# Side-chain changes in a minibinder against an archaeal NAC domain

The target is the NAC-A/B domain of the nascent polypeptide-associated complex protein from Methanococcus aeolicus: PKMMRQMQKMMSDMGMDSKDIKVLKITMELEDKIMVFEKPKVQVMDVMGNKTYTITGRAKNIKKDDIK

The starting design is a 77-residue minibinder: MSRRERLIVELFSLLKLRKSGRKVIREGKRGGEGYYVVEIAENPDEIYIVVRDPESMKEELRRIERRIRELERELER

This is the structural model for those sequences.
Amino acid sequence: PKMMRQMQKMMSDMGMDSKDIKVLKITMELEDKIMVFEKPKVQVMDVMGNKTYTITGRAKNIKKDDIK
Amino acid sequence: MSRRERLIVELFSLLKLRKSGRKVIREGKRGGEGYYVVEIAENPDEIYIVVRDPESMKEELRRIERRIRELERELER
Repeated sequence: PKMMRQMQKMMSDMGMDSKDIKVLKITMELEDKIMVFEKPKVQVMDVMGNKTYTITGRAKNIKKDDIK
Repeated sequence: MSRRERLIVELFSLLKLRKSGRKVIREGKRGGEGYYVVEIAENPDEIYIVVRDPESMKEELRRIERRIRELERELER
């Protein structure tokens, strides 16, 4: 816990913070399936113009054969 | 970006992944639903996506723990 606070301070001092984004639903269409996340946790981190989104949550997997 | 700054960024990312990965493993054994961590990197010309499910996360967590210890040692020098 104390190390995480120190790390967050160092990241903030470097101008690098993650932001939480409120998202209601994410649908990811993959080659073999569709993944549906409802109200997942989404964070974005921007490091010198390179953005990384982290999506965390429960997802349903829907096979494409079940969708027409 | 300096060497120390690169190590700090890597360590922060791994600490967050460890926390999320532990939750993926704890919750992820449910029939057709699972708890996932998905990382999407948006760089100028491409989008890179990594999906981590419970099985792959079990294998990766050991490597993540080892790398965290290495980084902590480097940053204390």

The site has two parts. The target's methionine-rich helix, including Met7, Met10, Met11 and Met14, lies against the binder's first helix. The target's backbone from Lys51 to Ala59 pairs with the binder's first strand, beside a hydrophobic patch formed by target Met28, Met35, Phe37 and Ile55. All structures and binding effects here come from computed models, not measurements.

## 1. Val9→Leu + Tyr35→Thr

Binder Val9 rests against target Met11 and Met16, while Tyr35, on the pairing strand, covers target Thr56, Gly57 and Arg58. For this binder, the pair of changes is predicted to hinder binding. The model finds no reliable placement, so contacts cannot tell us which change is responsible. The start remains the running best.

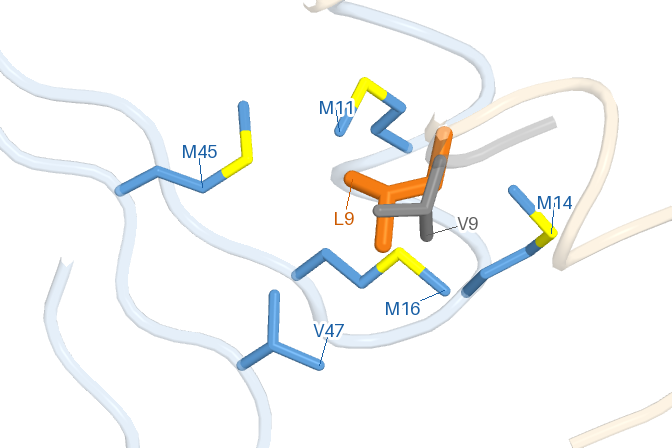
Val9→Leu near target Met11, Met16 and Val47, with the old side chain gray, the new one orange and target residues blue. Throughout, dashed lines are the polar contacts of just the one model drawn; the description keeps to bonds found in a majority of the models.

## 2. Glu5→Gln + Tyr35→Ser

Glu5, early in the binder's first helix, touches target Met14, and Tyr35 again lies along target Thr56 to Arg58. The combination is a predicted gain for binding and becomes the running best.

Gln5 keeps the Met14 contact, whereas Ser35 only grazes Gly57 and Arg58. Binder Ser20 now hydrogen-bonds to target Thr56, and Val9 reaches target Val47. Removing the bulky ring may let the helix settle closer, though the loss of charge at position 5 could also contribute.

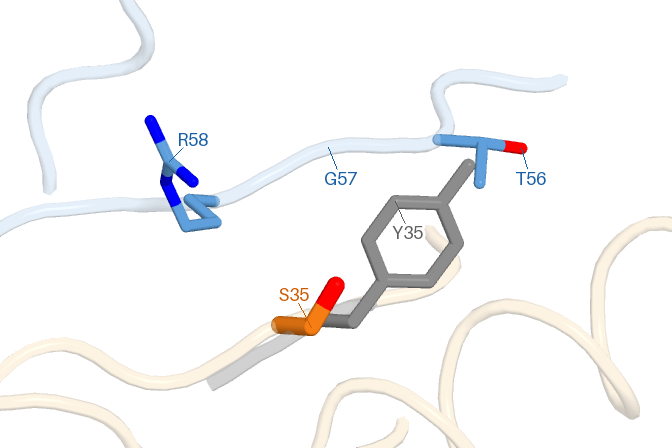
Tyr35→Ser beside target Thr56, Gly57 and Arg58.

## 3. Leu11→Tyr + Glu72→Val

Binder Leu11 sits on target Met7; Glu72, in the second helix, has no consistent partner in the running best. Swap in tyrosine and valine and the binder ends up weaker in the prediction, so neither is kept.

Tyr11 reaches target Met4 as well as Met7, but binder Met1 loses target Met48, and Phe12 loses target Met45. The larger ring may shift the helix, although its effect cannot be separated from that of valine, a poor helix former.

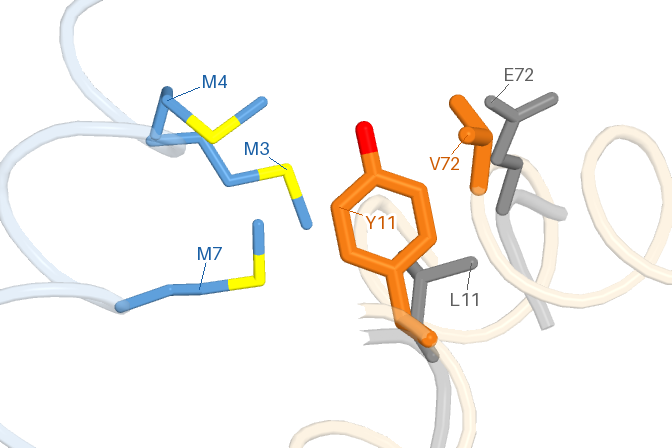
Leu11→Tyr + Glu72→Val with target Met3, Met4 and Met7.

## 4. Ser13→Arg

Ser13, in the binder's first helix, contacts target Met45. The modelled grip of the arginine variant neither tightens nor loosens, and serine stays. Arg13 lies against the same methionine, presumably through its aliphatic stem, and the contacts that shift elsewhere bring no net advantage.

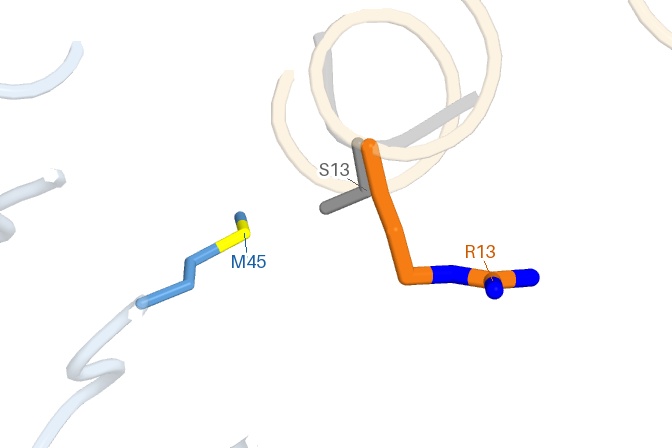
Ser13→Arg next to target Met45.

## 5. Ser35→Thr + Glu72→Met

Binder Ser35 skims target Gly57 and Arg58, and Glu72 makes no lasting contact. Evaluated together, these changes hurt predicted binding and are dropped.

Thr35 hydrogen-bonds to Arg58, and Met72 brushes target Met3. However, binder Val9, Ser20 and Ile40 lose their packing against target Val47, Thr56 and Tyr53, respectively. A branched side chain at 35 may disturb the seating, but threonine has only appeared alongside another change.

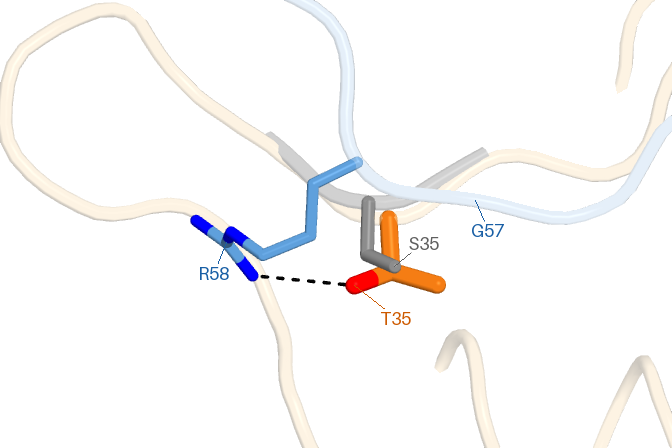
Ser35→Thr beside target Gly57 and Arg58.

## 6. Ile40→Gln + Val51→Phe

Binder Ile40 both pairs its backbone with target Tyr53 and leans against it. Val51, on the second strand, touches target Met35. For this binder, the two changes are expected to hinder binding severely, and the running best stands.

No dependable complex emerges. Glutamine may weaken the nonpolar contact along the strand, phenylalanine may crowd the hydrophobic patch, or both.

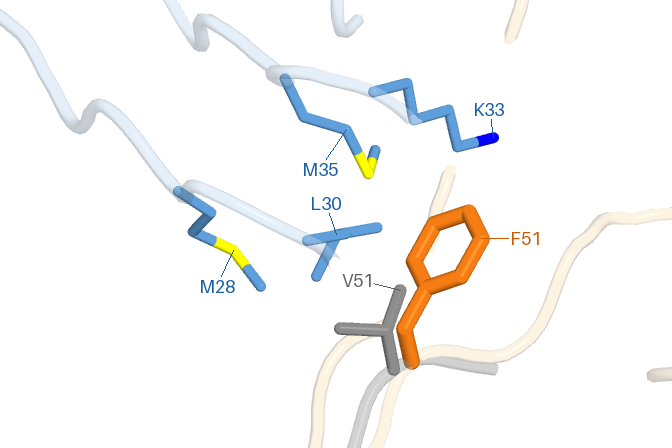
Val51→Phe among target Met28, Leu30, Lys33 and Met35.

## 7. Arg30→Gln + Glu33→Gln

Both binder loop residues meet target Arg58: Arg30 brings a like charge close, while Glu33 forms a salt bridge and also touches target Ala59 and Lys60. The double change is computed to be binding-neutral and is not carried forward.

Each glutamine makes a backbone hydrogen bond with Arg58. Removing a repulsion and an attraction together plausibly leaves the balance where it was.

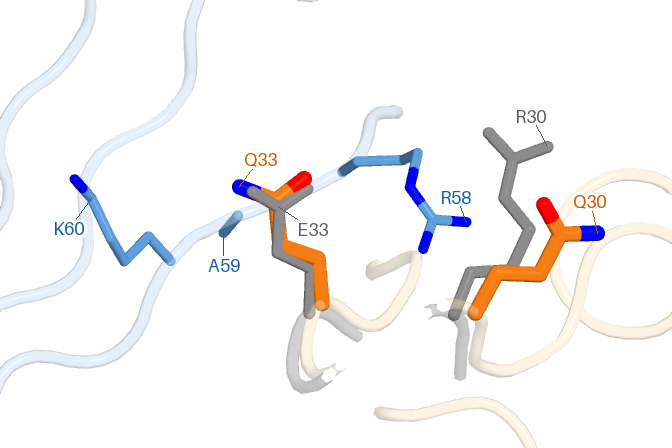
Arg30→Gln + Glu33→Gln near target Arg58, Ala59 and Lys60.

## 8. Val38→Ser

Val38, midway along the binder's pairing strand, nestles among target Met28, Phe37 and Ile55 and bonds to the Ile55 backbone. Swap in serine and the binder ends up far weaker by prediction, so valine stays.

The model can no longer place the binder with confidence. Serine could still make the backbone bond, so the likely cost is lost hydrophobic burial, perhaps compounded by its lower preference for a strand.

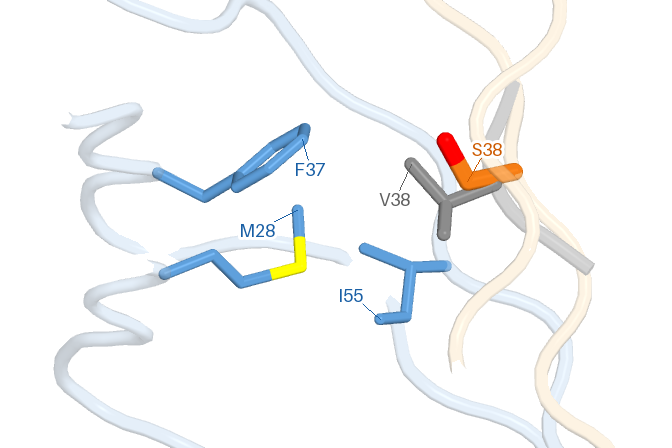
Val38→Ser facing target Met28, Phe37 and Ile55.

## 9. Glu39→Gln

The next binder residue, Glu39, makes only glancing contact with target Tyr53. The predicted grip of the glutamine variant neither tightens nor loosens, leaving the running best unchanged. Gln39 lightly touches target Tyr53 and Thr54. Strand side chains alternate, so this one probably points away from the patch, to where its charge matters little.

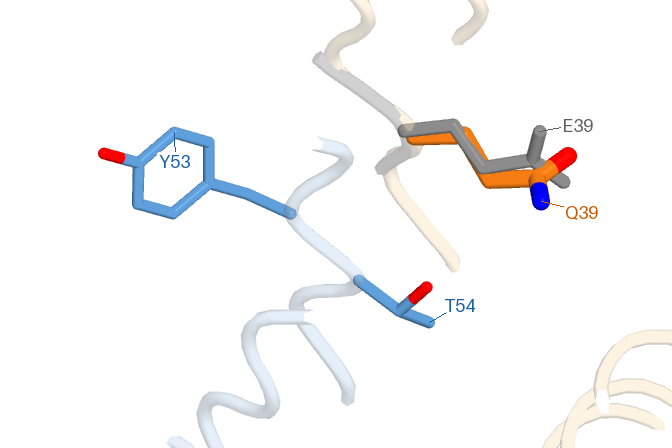
Glu39→Gln alongside target Tyr53 and Thr54.

## 10. Val9→Leu

In the running best, binder Val9 contacts target Met16 and Val47. Evaluated alone, leucine neither helps nor hurts computed binding, and valine is retained.

Leu9 keeps Met16 and exchanges Val47 for target Met10 and Met11; flexible methionines probably accommodate the extra carbon. This casts suspicion on Thr35 in design 1, although the backgrounds differ.

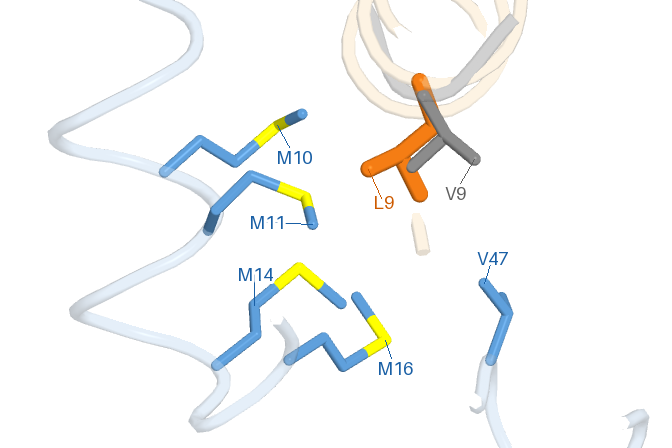
Val9→Leu among target Met10, Met11, Met16 and Val47.

## 11. Lys23→Glu + Val51→Ile

Lys23, late in the binder's first helix, has no stable target contact, and Val51 reaches only target Met35. For this binder, the pair is predicted to help binding slightly, and both changes enter the running best.

Ile51 spreads across target Met28, Leu30 and Met35, while Glu23 just reaches target Lys41 and Thr56. Fuller packing and a complementary charge are both reasonable explanations, and this design cannot distinguish them.

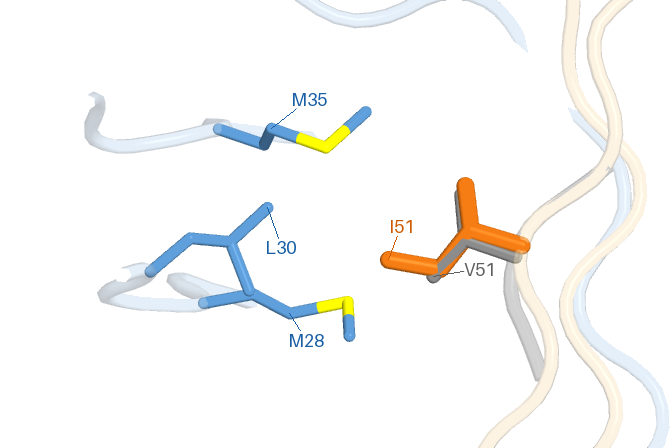
Val51→Ile with target Met28, Leu30 and Met35.

## 12. Ile8→Phe + Lys16→Met

On the binder's first helix, Ile8 lies against target Met7 and Met10, and Lys16 grazes target Ser18 and Gln43. The combination is binding-neutral in the model and is set aside.

Phe8 adds target Met3, and the binder's new methionine settles on Gln43, but Ile51 loses target Leu30. Extra contact along the helix may be offset at the patch.

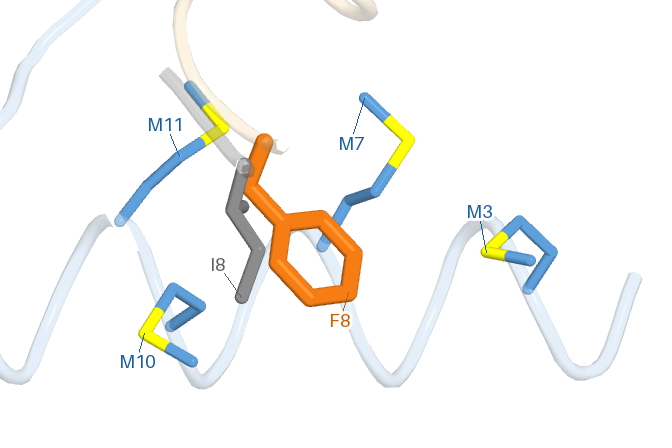
Ile8→Phe near target Met3, Met7, Met10 and Met11.

## 13. Gln5→Ala + Ile8→Phe

Binder Gln5 touches target Met14, with Ile8 still on target Met7 and Met10. Swap in alanine and phenylalanine and the design is expected to bind much like the running best, which stays.

Ala5 contacts Met10 and Met14, and Phe8 extends to target Met3 and Gln6, while binder Ser20 loses its packing on target Thr56. Both Phe8 designs suggest that this surface accepts a ring without rewarding it.

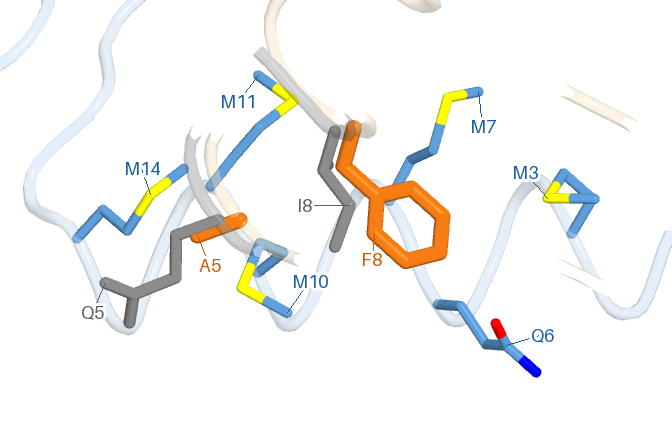
Gln5→Ala + Ile8→Phe along target Met3, Gln6, Met7, Met10 and Met14.

## 14. Ala41→Glu

Ala41, on the binder's pairing strand, has only light contact with target Lys51 and Thr52. The modelled grip of the glutamate variant tightens slightly, making it the running best.

Glu41 touches the same residues just as lightly, and binder Ile40 regains the packing on target Tyr53 lost in design 11. Attraction to Lys51 is plausible, but no salt bridge appears, so the explanation is tentative.

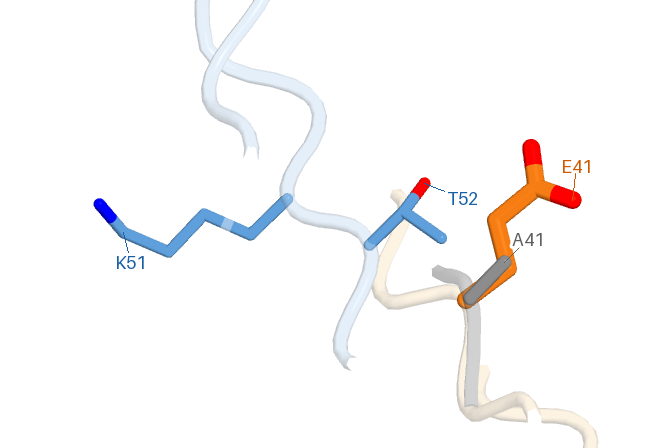
Ala41→Glu beside target Lys51 and Thr52.

## 15. Ser13→Arg + Glu39→Gln

Binder Ser13 now only brushes target Met45, as Glu39 does target Tyr53. Evaluated together, the changes neither help nor hurt predicted binding, and neither is adopted.

Arg13 rests on Met45, Gln39 stays peripheral, and binder Ser35 gains a hydrogen bond to target Arg58. As with the single changes, both positions appear tolerant.

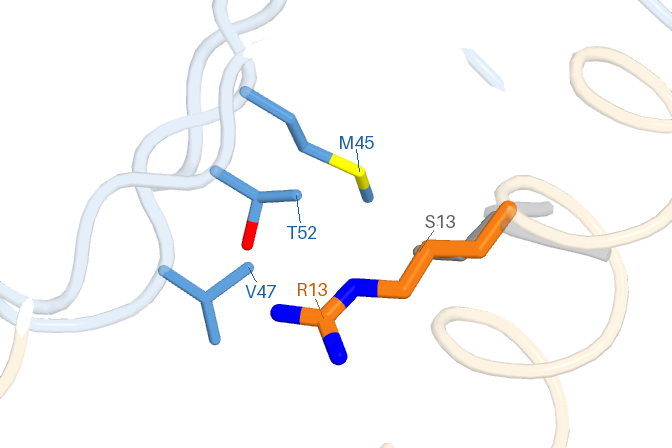
Ser13→Arg near target Met45, Val47 and Thr52.

## The final design and what the target wants

The overall best is design 14, carrying Glu5→Gln + Lys23→Glu + Tyr35→Ser + Ala41→Glu + Val51→Ile: MSRRQRLIVELFSLLKLRKSGREVIREGKRGGEGSYVVEIEENPDEIYIVIRDPESMKEELRRIERRIRELERELER

It is predicted to bind far better than the start, with moderate confidence in the modelled interface.

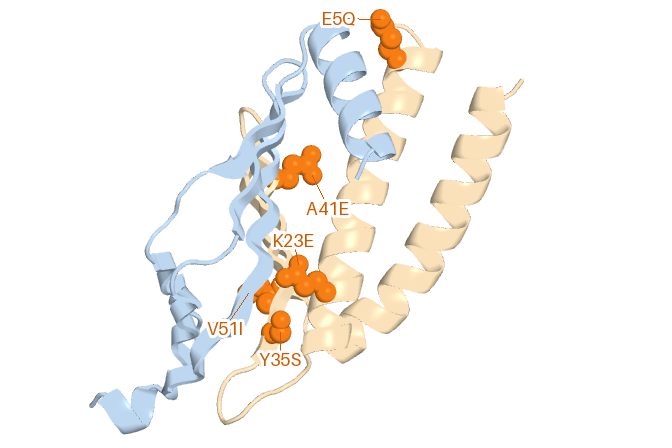
The final complex, with the target pale blue, the binder pale orange and side chains that differ from the start as orange spheres.

The predictions favor a binder strand whose residues 34, 36, 38, 40 and 42 pair with the target's backbone, with Tyr36, Val38 and the second strand's Ile51 covering the hydrophobic patch. The clearest requirement is a nonpolar side chain at binder position 38. Aliphatic residues at 40 and 51 and a small serine at 35 also look preferable, though that evidence comes from paired changes.

On the binder's helix, hydrophobic residues at 8, 9, 11, 12 and 15 meet the target's methionines, and the larger ones tried bring no predicted benefit. At the rim, the models mildly favor acids near target lysines: Glu41 near Lys51, and possibly Glu23, which forms a salt bridge with Lys41 in the final model.

The predictions argue most strongly against serine at binder position 38 and against Gln40 combined with Phe51. Thr35, Tyr11 and hydrophobic replacements for Glu72 also warrant caution, since each appears only in paired changes predicted to weaken binding.